# Side-chain substitutions in a minibinder against an AraC family regulator

The target was an AraC family transcriptional regulator from Pseudomonadota.

Target sequence: MALRKFHEDPARAWSVAQLAREAALSRSGFFERFSRVMGVSPMTYLLTWRMALAKQWLCQDKMAVSEVAQRTGYGSSSTFTVAFTRHTGVSPARYGRTKTPVIAAG

Starting binder sequence: SLSKKQRQIINFYRLMHELFSPHYALLAEQEEALRKKGGKAGRALAAEARATRRQVRPRLRRLRRAERREIREIRREAQ

Co-folded model of the target and the binder:
Amino acid sequence: MALRKFHEDPARAWSVAQLAREAALSRSGFFERFSRVMGVSPMTYLLTWRMALAKQWLCQDKMAVSEVAQRTGYGSSSTFTVAFTRHTGVSPARYGRTKTPVIAAG
Amino acid sequence: SLSKKQRQIINFYRLMHELFSPHYALLAEQEEALRKKGGKAGRALAAEARATRRQVRPRLRRLRRAERREIREIRREAQ
């Protein structure tokens, strides 16, 4: 069940609590094991994935900020905008305006 | 039979595989598409995606190494 959800929506906003439940570990136990094995916190890793997808959707697909926020699992466009701006240094709206209108090669 | 700790370790690595494989593959595809777009904006976006993959790739190698070591040990203990 949960494994199928990863394949259907890899950008889904998994929380550390959800991942710990899937691993049958406490939140602290999951955090400790993930950090030890991966060398980075679970939140930092998930943020990296979400922001890479957000950049793609803002630049390549011309996706509205509200839709990007929803797809990356933020509760609001405002929450997403704060996180994105902290991560990239530029607001989502400005980031989308700086991309070239290019069609991706198939 | 496997202990509770051994089952948790096996389940942890199964979850990591299901979480990271599609995400890494997706990022690789997105980096390539951005690089093919070209132009100043395309090159800048591709450089950011490449930097992200450079941070992620060694984490996946660490994951694979840790997995091989711990699963091999579990199989020995279960003998």
């Amino acid at each position: 069940m949960a494994l199928r959800k990863f394949h259907e929506d890899p950008a889904r906003a998994w929380s550390v609590a959800q991942l710990a439940r899937e691993a049958a570990l406490s939140r602290s136990g999951f955090f400790e094991r993930f950090s030890r094995v991966m060398g980075v916190s679970p939140m930092t890793y998930l943020l990296t994935w979400r922001m890479a997808l957000a950049k793609q959707w803002l630049c390549q697909d011309k996706m509205a900020v509200s839709e990007v926020a929803q797809r990356t699992g933020y509760g609001s466009s405002s929450t997403f905008t704060v996180a994105f701006t902290r991560h990239t240094g530029v607001s989502p709206a400005r980031y989308g305006r700086t991309k070239t209108p290019v069609i991706a090669a198939g | 039979s496997l202990s509770k700790k051994q089952r948790q370790i096996i389940n942890f690595y199964r979850l990591m595989h299901e979480l990271f494989s599609p995400h890494y593959a997706l990022l690789a595809e997105q980096e390539e598409a951005l690089r093919k777009k070209g132009g100043k904006a395309g090159r800048a976006l591709a450089a950011e995606a490449r930097a992200t993959r450079r941070q992620v790739r060694p984490r996946l190698r660490r994951l694979r190494r840790a997995e091989r070591r711990e699963i091999r040990e579990i199989r020995r203990e279960a003998q």

Every structure and binding outcome described here was predicted by computation rather than measured.

## Glu18Pro/His23Gln

The double substitution Glu18Pro/His23Gln weakened the modelled interaction relative to the starting binder, which remained the template, the best design so far. Glu18 had touched target Leu3 and Phe6 and hydrogen-bonded to His7, whereas proline only rested against His7. Gln23 lay against target Tyr45, Thr48 and Trp49 but lacked the histidine's hydrogen bond to the backbone of target Pro10. This mutant alone could not show which change was responsible.

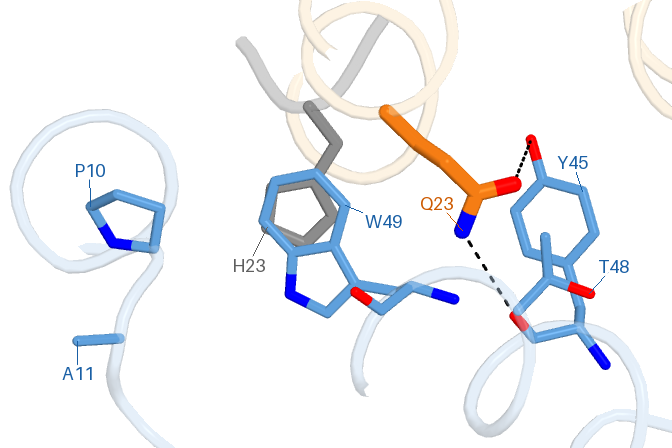
His23Gln near target Pro10, Tyr45, Thr48 and Trp49, with the old side chain gray, the new one orange and target residues blue. The close-ups each come from a single predicted structure, whose polar contacts are dashed; the text counts only contacts that most of the models share.

## Glu18Pro

On its own, Glu18Pro left the modelled interaction about the same and was not kept. Proline, in the binder's first helix, touched target Leu3 and His7 but gave up the hydrogen bond and the Phe6 contact. These seemed dispensable, pointing to His23Gln as the likelier cause of the preceding loss.

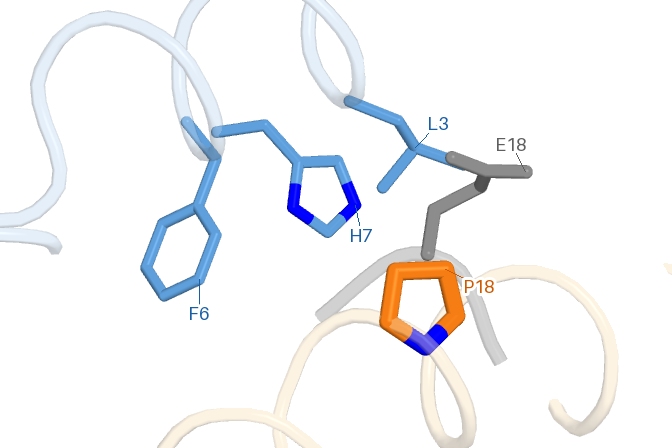
Glu18Pro beside target Leu3, Phe6 and His7.

## Pro22Tyr

Pro22Tyr strengthened the modelled interaction, and this mutant became the template. Pro22, in the first helix, had made no consistent contact, while tyrosine reached target Pro10, Ala11 and Trp49. Binder Leu19 also gained contact with target Trp49, and binder Gln30 with target Lys55. The broad ring probably helped by covering nonpolar surface, and removing a proline may also have favored the helix.

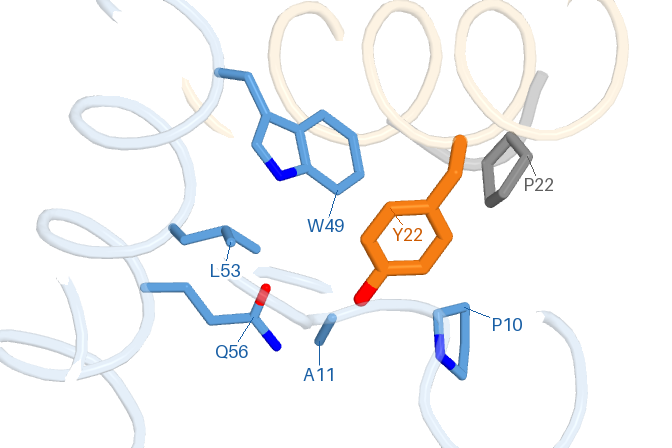
Pro22Tyr near target Pro10, Ala11 and Trp49, with the old binder laid onto the new pose.

## Phe12Met

With Phe12Met, the modelled interaction became much weaker. From the first helix, Phe12 had nestled among target Phe30, Arg33, Phe34 and Val37. Methionine kept the first two but exchanged Phe34 and Val37 for Ala23 and Leu25, and binder Met16 lost target Phe30. Hydrophobic character alone was apparently insufficient in this pocket.

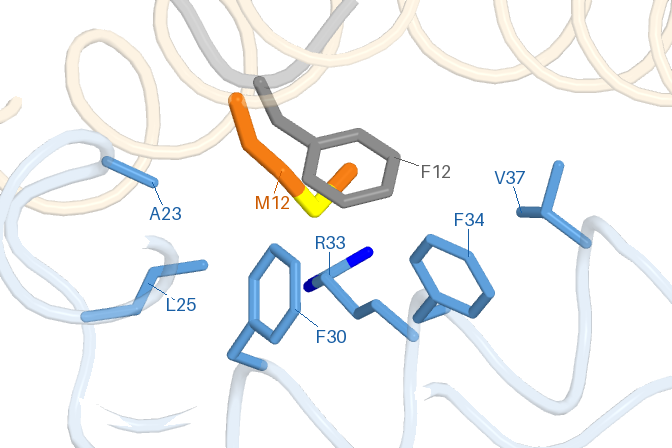
Phe12Met among target Ala23, Leu25, Phe30, Arg33, Phe34 and Val37.

## Leu34His

Leu34His made little difference to the modelled interaction, so the template stood. Leucine had only grazed target Tyr95 and Thr98, and histidine was equally marginal beside target Cys59 and Gln60. Binder Asn11 lost its hydrogen bond to the backbone of target Glu22 at no evident cost.

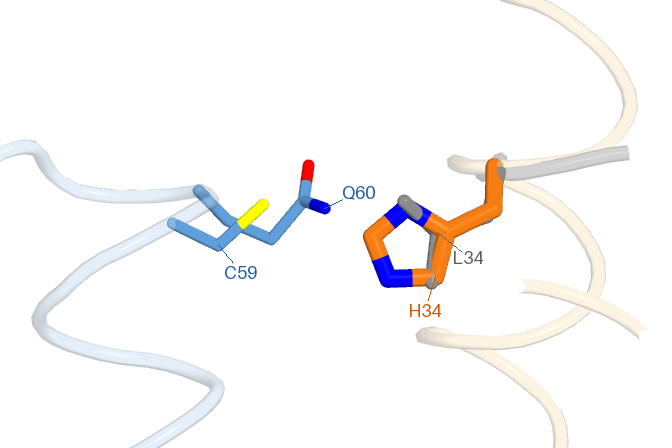
Leu34His near target Cys59 and Gln60, with the old binder superimposed on the new pose.

## Phe12Tyr

Phe12Tyr greatly weakened the modelled interaction. Tyrosine still met target Phe30 and Arg33 but no longer Phe34 or Val37. Nearby, binder Tyr13 lost target Val37, and binder Leu15 lost target Leu19. Tyrosine differs from phenylalanine by just a hydroxyl, so the pocket probably had little room or little tolerance for an added polar group.

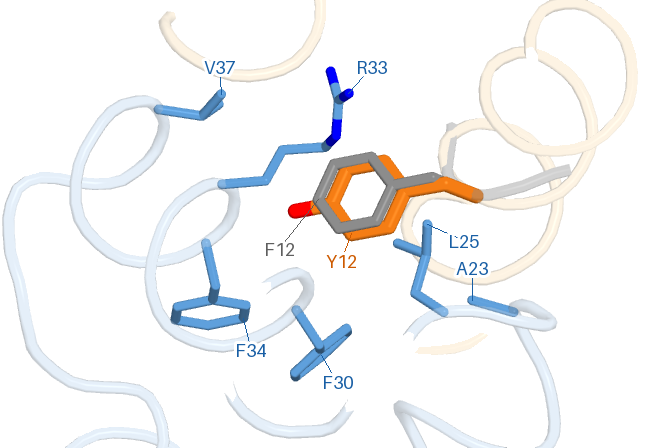
Phe12Tyr with target Phe30, Arg33, Phe34 and Val37.

## Phe12Tyr/Ala66Phe

The modelled interaction was weaker for Phe12Tyr/Ala66Phe than for the template. Tyr12 again missed target Phe34 and Val37. On the second helix, Ala66 had touched target Val37, and the larger phenylalanine reached Arg36 as well. The setback was smaller than with Phe12Tyr alone, suggesting partial compensation by Phe66, but neither substitution was retained.

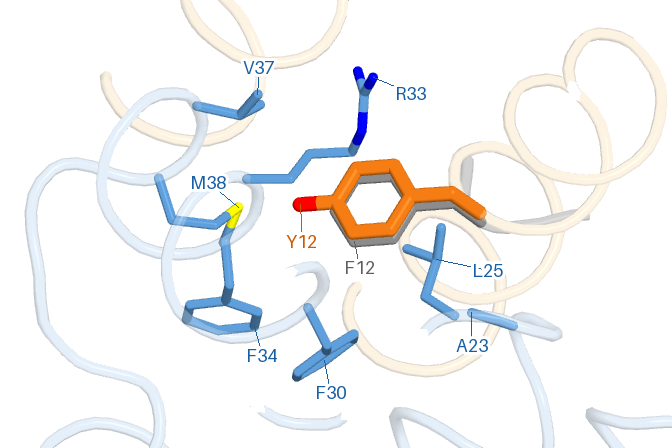
The Phe12Tyr site of the double mutant, with target Phe30, Arg33, Phe34, Val37 and Met38.

## Leu19Met/Glu29Arg

Leu19Met/Glu29Arg left the modelled interaction essentially unchanged, and the pair was set aside. At binder position 19, methionine kept target Phe6 and Tyr45 while trading target Trp49 for target Leu19, plausibly an even exchange of nonpolar contacts. Glu29 had lacked a regular partner, and arginine merely brushed target Ile103.

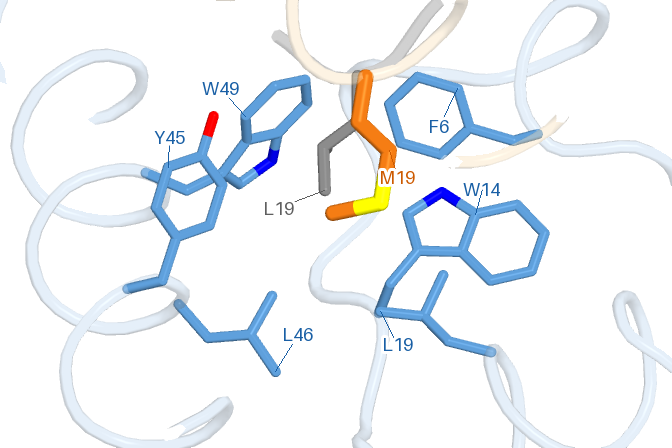
Binder Leu19Met among target Phe6, Trp14, Leu19, Tyr45 and Trp49.

## Phe12Gln

A much weaker modelled interaction followed from Phe12Gln. Glutamine touched target Phe30 and hydrogen-bonded to Arg33, but lost Phe34 and Val37. The binder shifted on the target, and its Gln8 and Asn11 lost their hydrogen bonds to the target backbone. A new polar bond apparently could not replace the fit of a nonpolar ring.

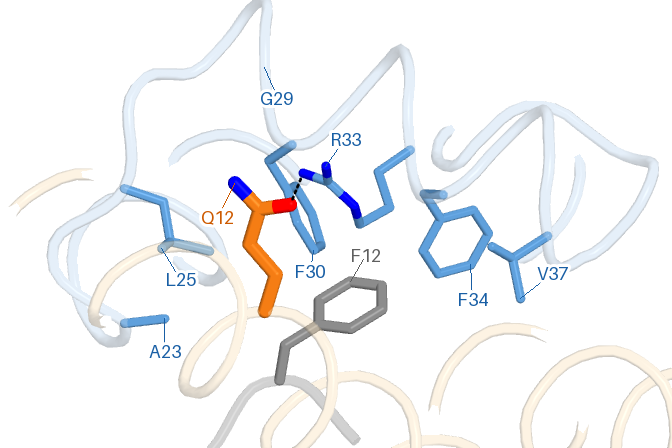
Phe12Gln beside target Phe30, Arg33, Phe34 and Val37.

## Leu19Met/Phe20Leu

Together, Leu19Met/Phe20Leu made the modelled interaction stronger, and both entered the template. Met19 retained the leucine's contacts with target Phe6, Tyr45 and Trp49 and added target Trp14 and Leu19. Phe20 had only skimmed target Tyr45 in the template, whereas the smaller leucine settled against both Tyr45 and Met38.

Since Leu19Met had brought no gain alongside Glu29Arg, Leu20 may have fitted better itself or let its flexible neighbor reach further. Phe20Leu was not tested alone, so the credit belonged to the pair.

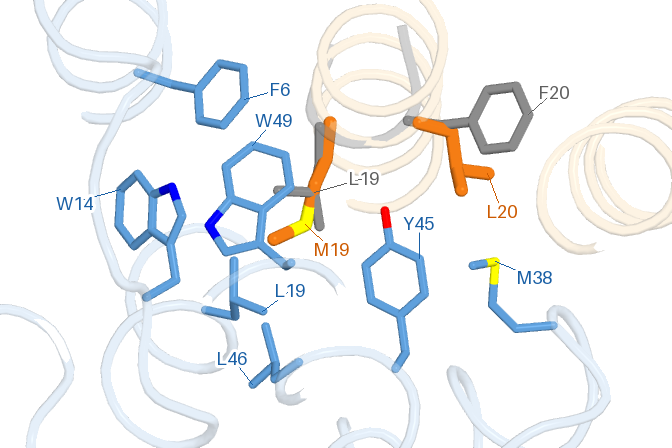
Binder Leu19Met/Phe20Leu with target Phe6, Trp14, Leu19, Met38, Tyr45 and Trp49.

## Glu18Pro

Made in this template, Glu18Pro strengthened the modelled interaction and was carried forward. Glutamate had touched target Phe6 and hydrogen-bonded to His7, while proline had no persistent contact. Elsewhere, binder Asn11 gained target Ala23 and binder Leu63 gained target Met38, although other packing was lost, including binder Met19 against target Tyr45.

These contacts did not readily explain the gain. The same substitution had been neutral in the starting binder, so its effect appeared to depend on the changed residues nearby.

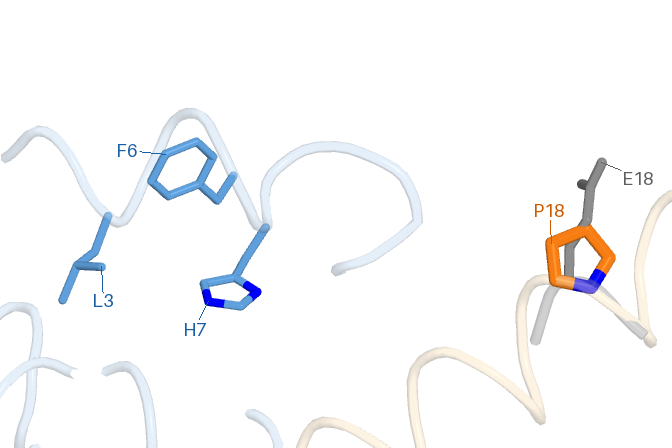
Glu18Pro shown with target Leu3, Phe6 and His7.

## Arg14Glu

The modelled interaction held roughly steady with Arg14Glu, which was not adopted. Arg14 had no lasting target contact, and glutamate scarcely reached target Leu3. The charge reversal was probably tolerated because this first-helix position lay outside the main interface.

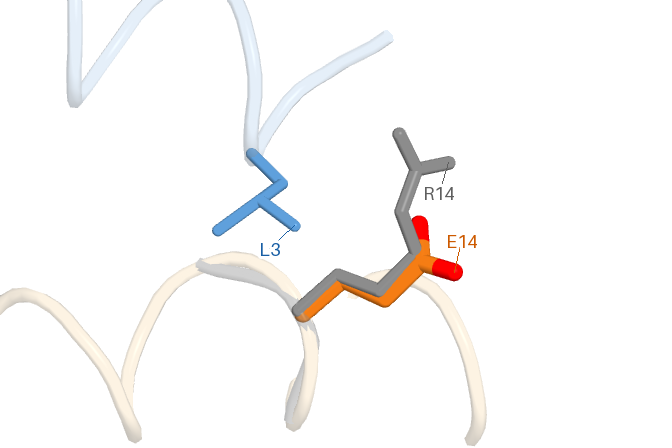
Arg14Glu near target Leu3.

## His23Gln

His23Gln, now made alone, gave a weaker modelled interaction. In this template, histidine had hydrogen-bonded to target Tyr45 and lain against Tyr45, Thr48 and Trp49. Glutamine preserved the hydrogen bond but lost target Thr48, as did binder Thr52. Both mutants carrying Gln23 had fared worse despite differing contacts, suggesting that the flat histidine ring suited this site better than a flexible amide.

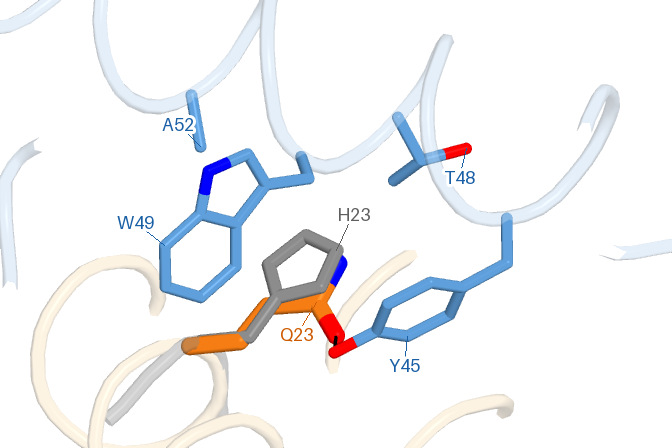
His23Gln beside target Tyr45, Thr48, Trp49 and Ala52.

## Glu48Tyr

Glu48Tyr sharply weakened the modelled interaction. From the second helix, Glu48 had formed a salt bridge with target Lys55 and touched Thr88. Tyrosine instead leaned on target His87 and hydrogen-bonded to its backbone. Losing the charge pair was a likely cause, although binder Met16 also lost target Phe30, and binder Leu63 lost target Val37 and Met38.

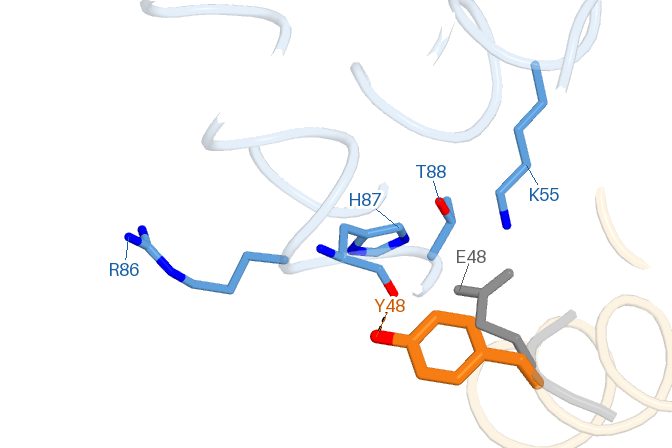
Glu48Tyr with target Lys55, Arg86, His87 and Thr88.

## Arg59Leu

Arg59Leu had no appreciable effect on the modelled interaction, and the template kept its arginine. Leucine preserved this second-helix position's contacts with target Met38 and Val40 and added Tyr45. Arginine had probably contributed through its hydrocarbon stem rather than its charge, a role leucine could also fill.

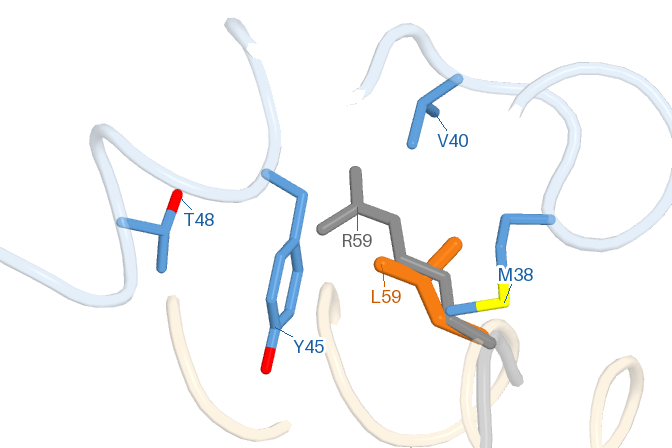
Arg59Leu among target Met38, Val40, Tyr45 and Thr48.

## Tyr13Phe

After Tyr13Phe, the modelled interaction was about as strong as before, and the template was unchanged. Tyrosine had lightly touched target Arg33 and Val37, while phenylalanine sat more firmly against Val37. The hydroxyl that mattered so much at binder position 12 seemed unimportant here, at the pocket's edge.

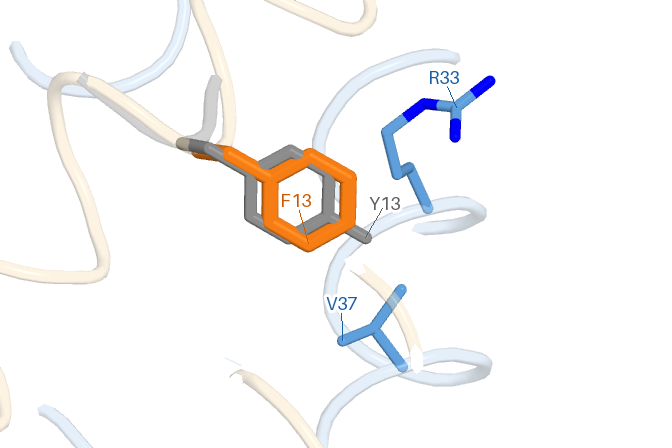
Tyr13Phe beside target Arg33 and Val37.

## Leu63His

Leu63His weakened the modelled interaction. On the second helix, leucine had covered target Val37 and Met38, but histidine retained only Val37, and binder Met16 lost target Phe30. Binder Arg62 gained packing against target Val37 and Gly39 without making up the difference. The polar ring was probably a poorer match for this nonpolar patch.

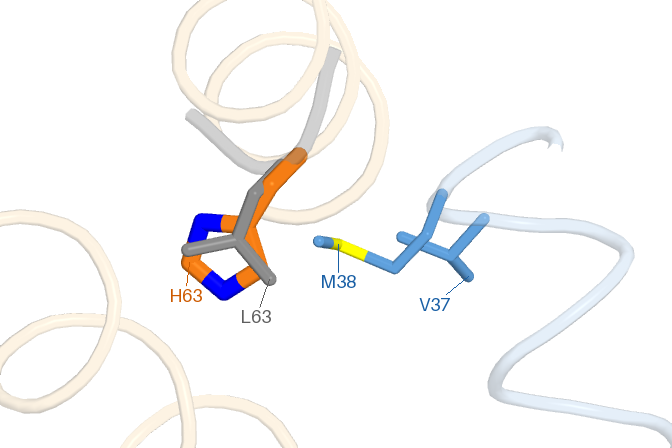
Leu63His beside target Val37 and Met38.

## The final design

The best design carried Glu18Pro/Leu19Met/Phe20Leu/Pro22Tyr, all within a short stretch of the first helix. Its modelled interaction was much stronger than that of the starting binder, and its interface was predicted with confidence.

Final binder sequence: SLSKKQRQIINFYRLMHPMLSYHYALLAEQEEALRKKGGKAGRALAAEARATRRQVRPRLRRLRRAERREIREIRREAQ

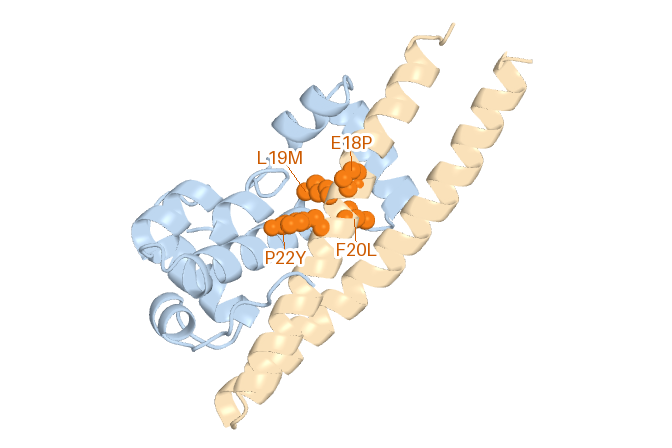
The whole final complex, with the target pale blue, the binder pale orange and side chains that differ from the start as orange spheres.

## What this target wanted from a binder

The predictions favored a closely fitted nonpolar face on the first helix. Binder Phe12 anchored it against target Phe30, Arg33, Phe34 and Val37, with binder Met16 alongside. Methionine and leucine at positions 19 and 20 were favored as a pair, together covering target Trp14, Leu19, Met38, Tyr45 and Trp49. Tyrosine at 22 extended the face to target Pro10 and Ala11, and histidine at 23 combined ring packing with a hydrogen bond to target Tyr45. Proline at 18 helped only in the template already carrying Met19, Leu20 and Tyr22.

On the second helix, the predictions favored an acidic side chain at 48, opposite target Lys55, and an aliphatic one at 63, over target Val37 and Met38. Binder Gln8 and Arg62 hydrogen-bonded to the target backbone, and binder Glu70 paired with target Arg33, but no mutant tested their importance.

Binder positions 13, 14, 29, 34 and 59 tolerated the substitutions tried, without predicted gain. The changes to avoid, according to the predictions, were methionine, tyrosine or glutamine at 12, glutamine at 23, tyrosine in place of the salt-bridging Glu48, and histidine at 63.